A phenylalanine on one helix marks this site on CowN, a protein from Campylobacterales that sustains nitrogen fixation. Here a 78-residue minibinder is edited against it. The structures and binding effects described are all computed, not measured.

Target sequence: MSSIFINKGVEMMESEKSGGMDRYVTFERIDCFKNAHEVVSNALRVLEANPEMKNPFWEKFCSKIPDSFYSYTPQEDLLYLVCANVFYLEELFDEAEDEEGQAIMSRCEFECC

Starting binder: GRRRRLRSIRQPTVLDADPSRAPAPARVLLERGGQPVEVVEAILDRRRDSARVRLASGRTYLFDLDMQPGSVLNYRIQ

Co-folded model of the target and the binder:
């Protein structure tokens, strides 16, 4: 039977839920290295796709990317790099209109910085 | 740029991470997304060339002063 149930508060909350009520509290693990890695990966993709945005600041940023990024070896140095540049990374993704980067940066900022 | 009413903008407390150093007067001008953000406190770490900045929102951010080309974080010591 096609009883389409209009989910009430749960669907209206849209899973996000109220900031980690049910499922977020019991099942989620925050992986801050992974979050930081996704931010840097996305920033590099944006800079490669938009070479006109590359400037001395982003060149220096790239020179500071630690070996832990390239080897995918969890260390705190990668998160430190990201958290020290939140406003710049946010601006990069905004200027590129990169919605994925904007979402990844926002999540990393509030979960891990 | 456009100037806000100065009564609503507090001057941040600027300290040095080394407690043996006297605080230096400074002005911290910070924008996020083109909008000014109110800074309450900044702690300068000259060894790491960094500033730990606390906003009026209560959130704290680290800024790498070696990375400052002068486009996003403006601060100066008076």
């Amino acid at each position: 039977m096609s009883s389409i149930f209009i989910n009430k508060g749960v669907e209206m909350m849209e899973s996000e839920k109220s900031g980690g009520m049910d499922r977020y509290v019991t099942f989620e693990r925050i992986d801050c290295f992974k979050n930081a890695h996704e931010v840097v990966s996305n920033a590099l993709r944006v800079l490669e796709a938009n070479p006109e945005m590359k400037n001395p600041f982003w060149e220096k940023f790239c020179s500071k990317i630690p070996d832990s990024f390239y080897s995918y070896t969890p260390q705190e140095d990668l998160l430190y790099l990201v958290c020290a540049n939140v406003f710049y990374l946010e601006e990069l993704f905004d200027e590129a209109e990169d919605e994925e980067g904007q979402a990844i940066m926002s999540r990393c900022e509030f979960e891990c910085c | 740029g456009r100037r806000r009413r100065l009564r609503s903008i507090r001057q941040p407390t600027v300290l040095d991470a080394d407690p043996s150093r006297a605080p230096a007067p400074a002005r911290v001008l910070l924008e996020r997304g083109g909008q000014p953000v109110e800074v309450v406190e900044a702690i300068l770490d000259r060894r790491r060339d960094s500033a730990r900045v606390r906003l009026a929102s209560g959130r704290t951010y680290l800024f790498d002063l070696d990375m400052q080309p002068g486009s996003v974080l403006n601060y100066r010591i008076q």

That phenylalanine is the target's Phe87, and the binder's Leu30, Arg32, Tyr61 and Phe63 start out against it. Every edit is made to the binder, and each round builds on the current lead, initially the starting design.

## Round 1

Q: What happens with R32H and L73W in loops, plus S50K in a strand?

A: The variant is far less likely to bind, by the model, which cannot place it reliably. Arg32 pairs with the target's Glu90 and Glu109, and shorter, mostly neutral histidine probably cannot do so. Ser50 and Leu73 only graze the target, though their larger replacements may also matter.

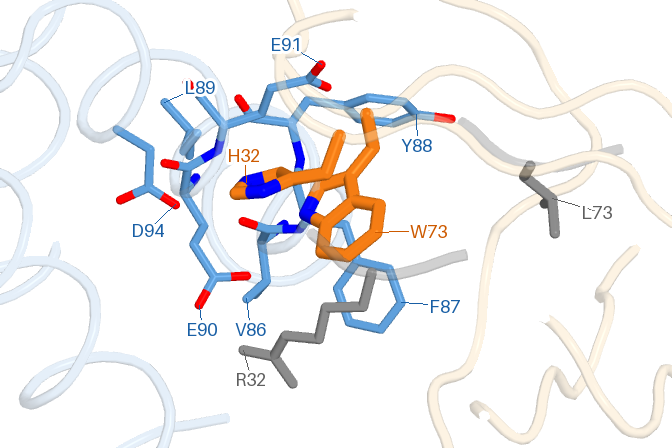
R32H and L73W near target Phe87, Tyr88 and Glu90, with old side chains gray, new ones orange and target residues blue. Here and below, any dashes link polar atoms that lie close in one sampled model; the text counts only contacts that most of the models share.

## Round 2

Q: How do the loop edits G33A and Q35R fare?

A: They are predicted to boost binding greatly, and this becomes the current lead. Unlike the glycine, Ala33 makes a backbone hydrogen bond to the target's Glu91, while position 35 still has no lasting contact. The binder resettles: Arg32 bonds to the backbone of target Phe87, and Arg59 and Tyr61 turn from target Glu109 to Glu90. Alanine may steady the loop, but neither edit is tested alone.

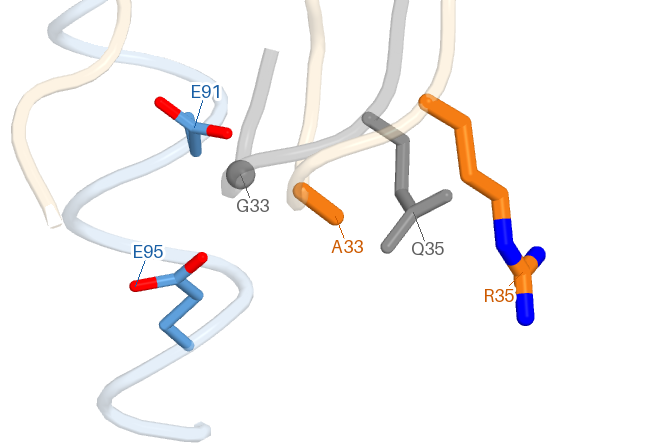
G33A and Q35R with target Glu91 and Glu95.

## Round 3

Q: What about L30M in a strand and R48N in a loop?

A: The pair comes out far behind in the prediction. Met30 still meets the target's Phe87, while Asn48 loses arginine's faint contact with target Tyr80. The binder moves, breaking the polar links made by its Arg32 backbone partner, Ala33 and Arg59. Flexible methionine may brace the target's ring less well than leucine.

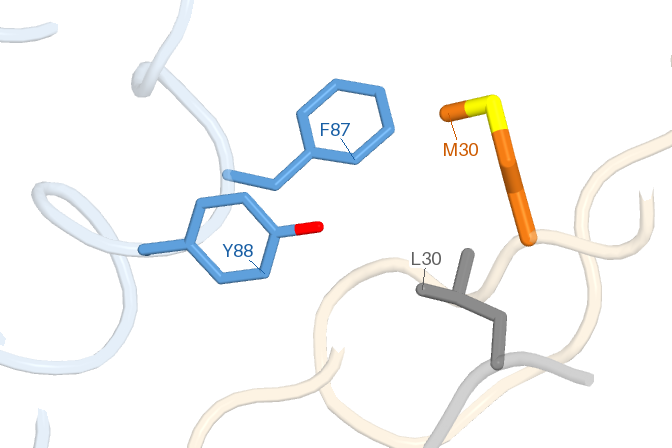
L30M with target Phe87 and Tyr88.

## Round 4

Q: What follows from the adjacent strand edits L30F and E31I?

A: Predicted binding diminishes sharply. Phe30 loses leucine's contact with the target's Phe87, which Ile31, like the glutamate, only brushes. Binder Arg32 also loses its bond to that residue's backbone. A rigid ring may fit poorly at position 30.

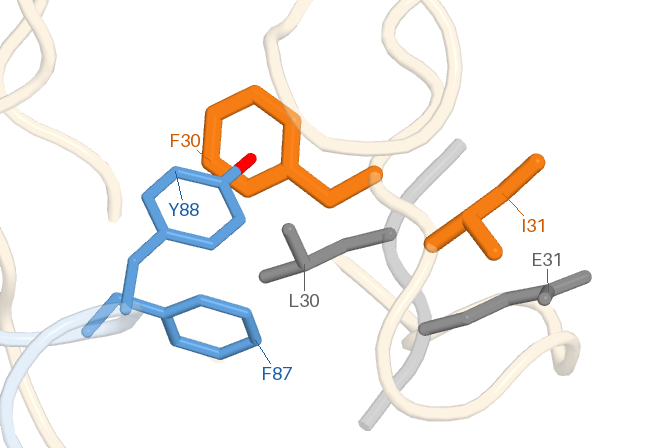
L30F and E31I with target Phe87 and Tyr88.

## Round 5

Q: How do R10P and L73N in loops, with V40E in a strand, compare?

A: The prediction is about level, so the current lead stays. Pro10 gains a light touch on the target's Tyr88, Asn73 gives one up, and position 40 stays out of contact. Binder Gln11 adds a backbone hydrogen bond to Tyr88, without evident net benefit.

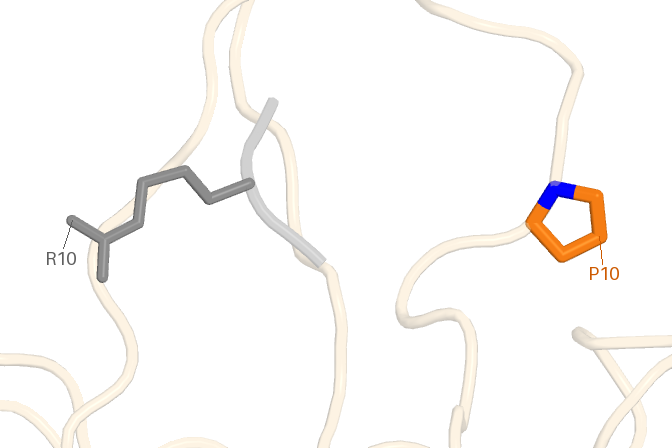
R10P, with no target residue near enough to draw.

## Round 6

Q: What comes of T13V in a strand and R35V and L73D in loops?

A: Binding is far less likely, by the model, and no dependable complex emerges. Thr13 and Arg35 have no stable target contact, and Leu73 only skims target Tyr88, so contacts do not explain this. Losing positive charge and adding negative charge might be unwelcome near an acidic surface.

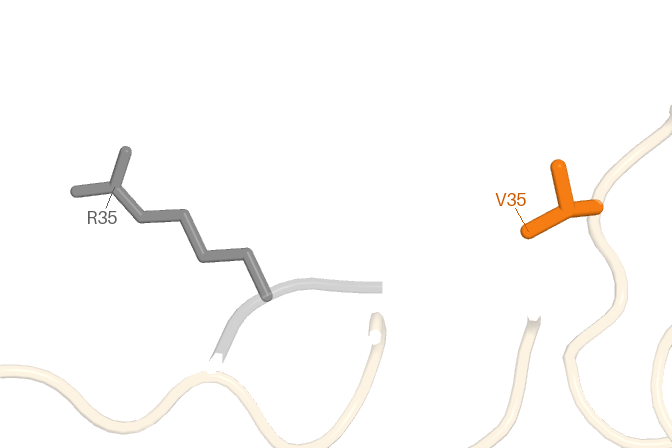
R35V, with no target residue in range.

## Round 7

Q: What is the effect of A33K and P69V in loops, with F63M in a strand?

A: Together they are predicted to diminish binding greatly. Lys33 trades alanine's backbone bond for a salt bridge to the target's Glu91, and Val69 newly grazes target Tyr88. But Met63 loses phenylalanine's contacts with target Phe87 and Tyr88, and binder Leu30 leaves Phe87 too. Breaking up this aromatic cluster plausibly outweighs the new charge pair.

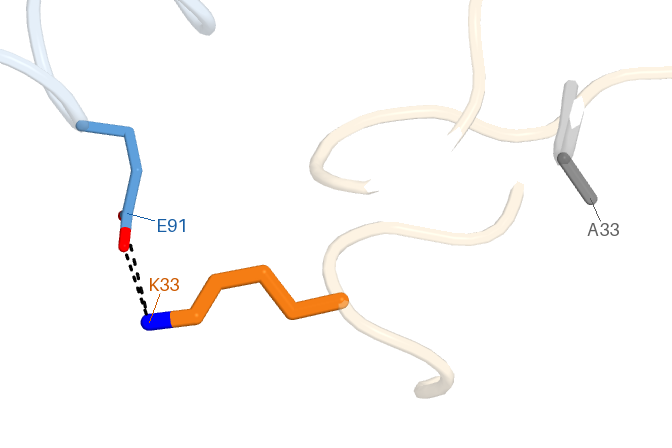
A33K with target Glu91.

## Round 8

Q: And A33K paired with the loop edit P69Q?

A: This falls far behind in the prediction. Lys33 now pairs with the target's Glu90 and Asp94, and position 69 remains out of contact. Binder Arg32 and Asp64 lose their hydrogen bonds to the backbone of target Phe87 and Ala84. Lysine may pull the binder out of alignment.

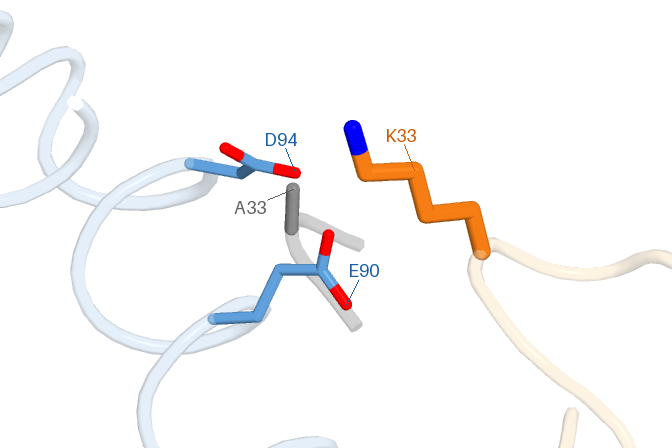
A33K with target Glu90 and Asp94.

## Round 9

Q: What do the loop edits R32Q, R76K and I77L do?

A: The model finds binding much less likely and settles on no clear arrangement. Arg32 lies against the target's Phe87 and forms a salt bridge with its Glu90, which neutral glutamine cannot make. The other edits are conservative and replace residues without lasting target contacts, making R32Q the likeliest cause.

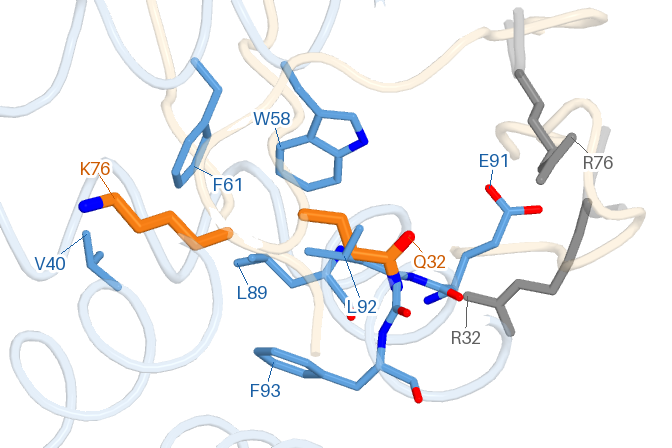
R32Q and R76K, with target residues including Trp58, Leu89 and Glu91.

## Round 10

Q: How do the strand edits Y61F and L62P turn out?

A: They are predicted to diminish binding severely, leaving the placement uncertain. Phenylalanine lacks the hydroxyl with which Tyr61 bonds to the target's Glu90. Leu62 covers target Cys83 and Ala84, and proline there could also distort the strand.

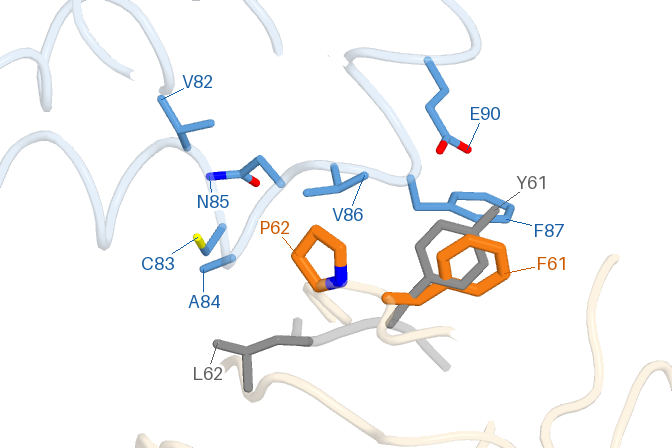
Y61F and L62P with target Cys83, Ala84, Phe87 and Glu90.

## Round 11

Q: What if Y61F accompanies R32H?

A: The variant lands far behind in the prediction, without a trustworthy complex. Arg32 and Tyr61 both combine contact with the target's Phe87 and a polar link to its Glu90. Weakening both links probably leaves that acid poorly partnered.

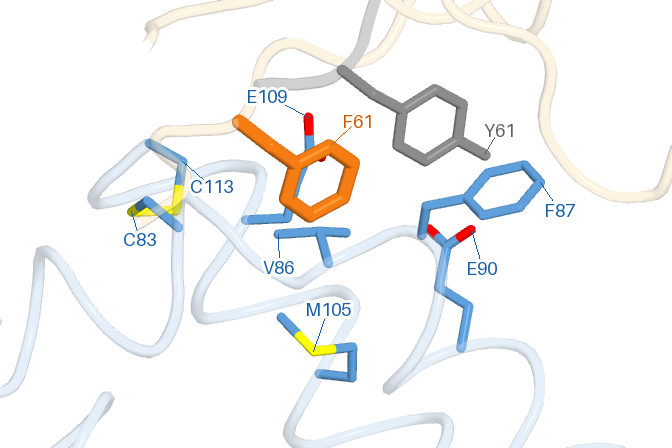
Y61F with target Val86, Phe87, Glu90 and Glu109.

## Round 12

Q: What about R48F in a loop and Y61W in a strand?

A: A large drop in binding is predicted. Trp61 keeps tyrosine's contacts with the target's Val86 and Phe87 but hydrogen-bonds to target Glu109 instead of Glu90. Phe48 loses a marginal contact with target Tyr80. The bulkier ring at 61 may displace the binder, whose Ala33 and Asp64 lose their backbone bonds.

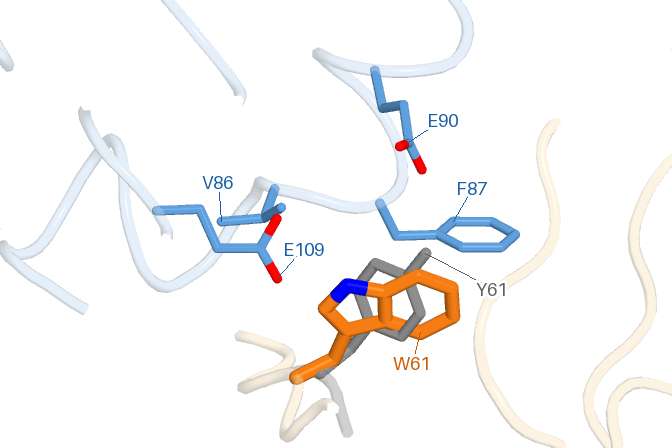
Y61W with target Val86, Phe87, Glu90 and Glu109.

## Round 13

Q: How do A33R and I77L in loops, plus R59Q in a strand, perform?

A: By the model, the variant is far less likely to bind and has no well-defined position. Gln59 cannot keep arginine's salt bridge to the target's Glu90, and a long side chain at 33 may disturb the loop beside target Glu91. Ile77 has no regular contact to lose.

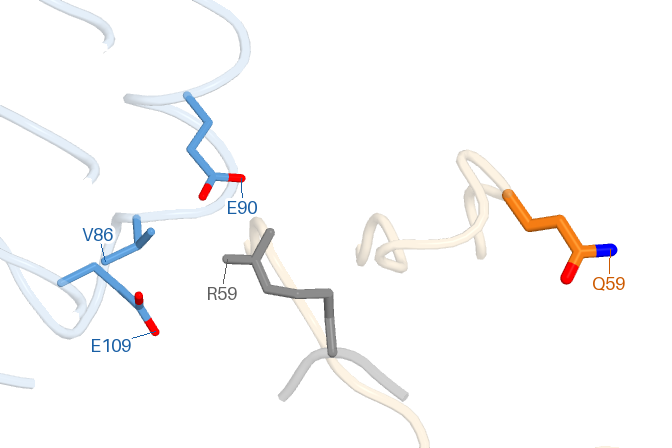
R59Q with target Val86, Glu90 and Glu109.

## Round 14

Q: What results from R10P in a loop, with P12L and P23E in strands?

A: This comes out ahead in the prediction and becomes the current lead. None of the old residues holds the target steadily. Pro10 now rests against target Phe87 and Tyr88 and makes a backbone hydrogen bond to Tyr88, which Leu12 brushes; Glu23 makes no lasting contact.

Binder Ile9 reaches target Asn55 and Phe57, Arg32 switches its salt bridge to target Glu91, and Ala33 loses its bond. Proline suits aromatic faces, but round 5 includes R10P without a gain, so its companions probably matter.

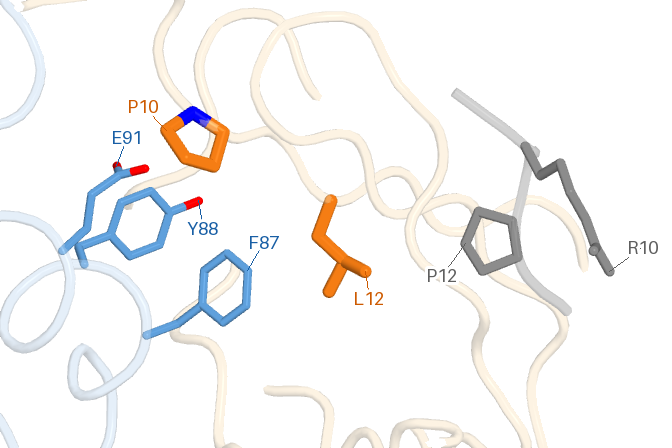
R10P and P12L with target Phe87, Tyr88 and Glu91.

## Round 15

Q: What happens with L62V in a strand and D66M in a loop?

A: Predicted binding diminishes greatly, with no reliable docking. Methionine cannot replace Asp66's salt bridges to the target's Lys60 and Lys64. Shorter valine may also fall short of target Cys83 and Ala84, which Leu62 covers.

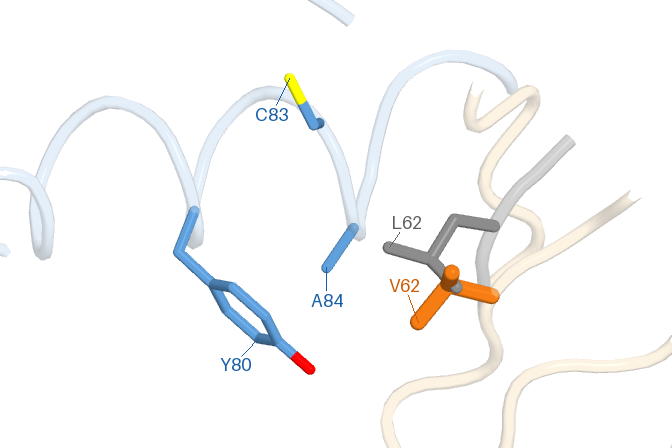
L62V with target Tyr80, Cys83 and Ala84.

## Round 16

Q: How do R32W and D66W in loops, with F63I in a strand, fare?

A: They leave the design far less likely to bind, by the model, and its position unresolved. The tryptophans remove the charges that pair with target Glu91, Lys60 and Lys64. Isoleucine removes the ring that meets target Phe87 and Tyr88. Any of these losses could contribute.

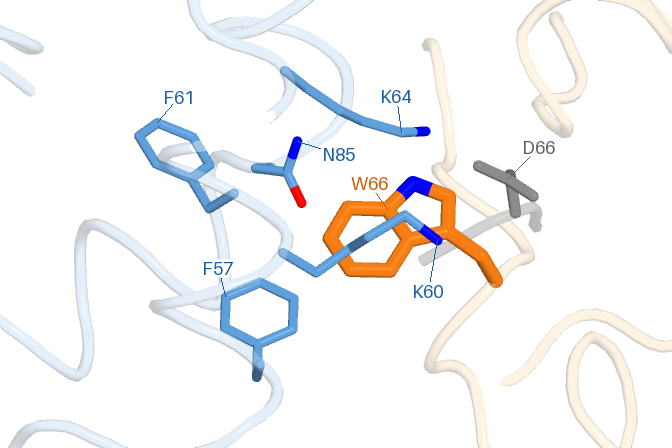
D66W with target Phe57, Lys60 and Lys64.

## Round 17

Q: What follows from L6I in a loop and Y61E and D64V in a strand?

A: The prediction puts this far behind and yields no convincing complex. Glu61 replaces a ring lying on the target's Val86 and Phe87 with a charge likely to repel target Glu90. Val64 cannot keep aspartate's salt bridge to target Lys64. Leu6 has no stable contact.

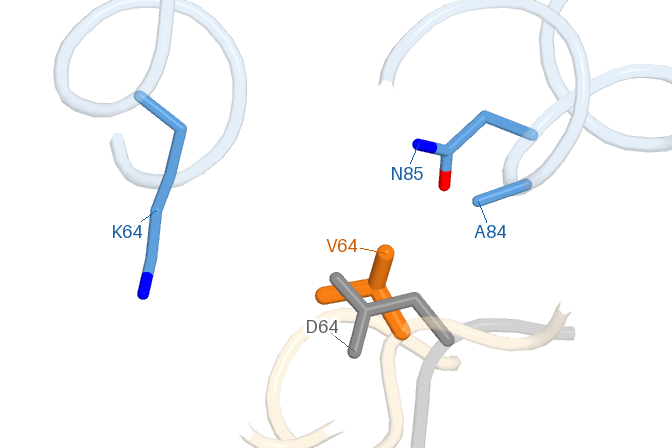
D64V with target Lys64, Ala84 and Asn85.

## Round 18

Q: What do R5S in a loop and L62Y in a strand do?

A: They are predicted to diminish binding greatly. Ser5 loses arginine's glancing contact with the target's Glu95. Tyr62 meets target Ile4 instead of Cys83 and Ala84, suggesting the ring is too large for leucine's place.

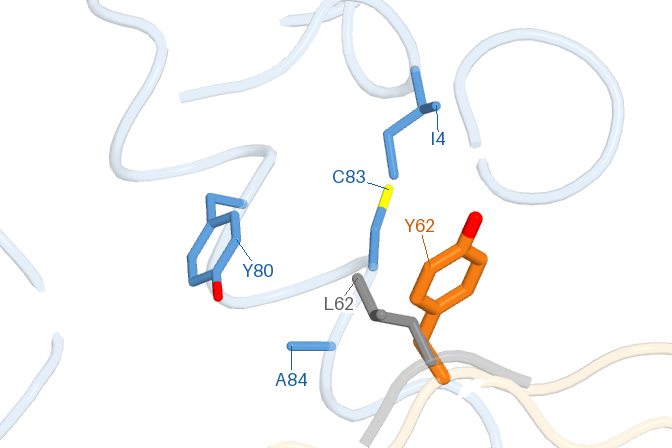
L62Y with target Ile4, Tyr80, Cys83 and Ala84.

## Round 19

Q: And L62Y combined with R5L?

A: It comes out behind in the prediction, though by less than round 18. Leu5 also misses the target's Glu95, and Tyr62 only skims target Cys83, Ala84, Asn85 and Cys113, again suggesting a poor fit. The two variants differ only at position 5, but its contacts do not explain the gap.

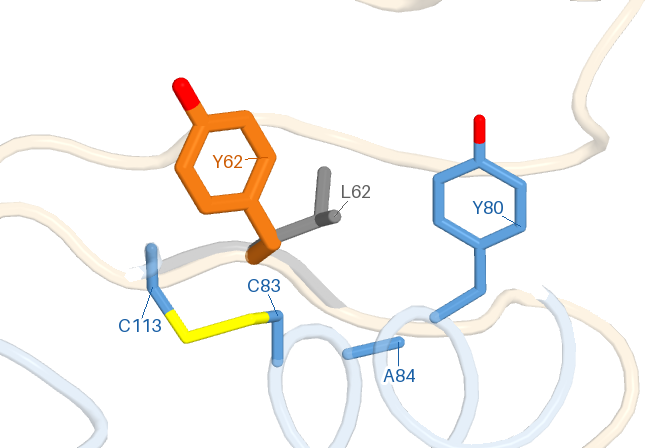
L62Y with target Tyr80, Cys83, Ala84 and Cys113.

## What the target wants

The best design is that of round 14, carrying R10P, P12L, P23E, G33A and Q35R. It comes out far ahead of the start in the prediction, with a confidently modelled interface.

Final binder: GRRRRLRSIPQLTVLDADPSRAEAPARVLLERAGRPVEVVEAILDRRRDSARVRLASGRTYLFDLDMQPGSVLNYRIQ

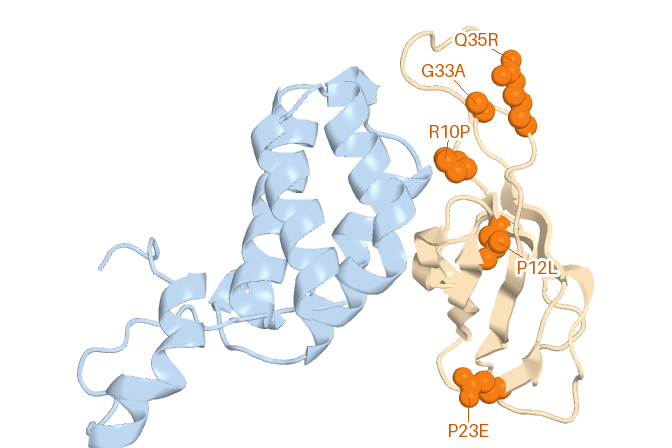
The final complex, with the target pale blue, the binder pale orange and side chains changed from the start as orange spheres.

The predictions favor a snug nonpolar cluster around the target's Phe87 and Tyr88, supplied by binder Pro10, Leu30, Tyr61 and Phe63. Leucine at binder position 62 suits target Cys83 and Ala84. Binder Ile9 and Met67 cover target Phe57, and Gln68 hydrogen-bonds to target Tyr88.

Around this core, the predictions favor matched charges. Binder Arg32 and Arg59, with the Tyr61 hydroxyl, face target Glu90 and Glu91, while binder Asp64 and Asp66 face target Lys60 and Lys64.

Although the edits are always tested in groups, the pattern argues against neutralizing those charges, replacing Tyr61 or Phe63, putting large rings at 30 or 62, or placing a long basic side chain at 33. A new salt bridge appears to be a poor trade when it disturbs the existing fit.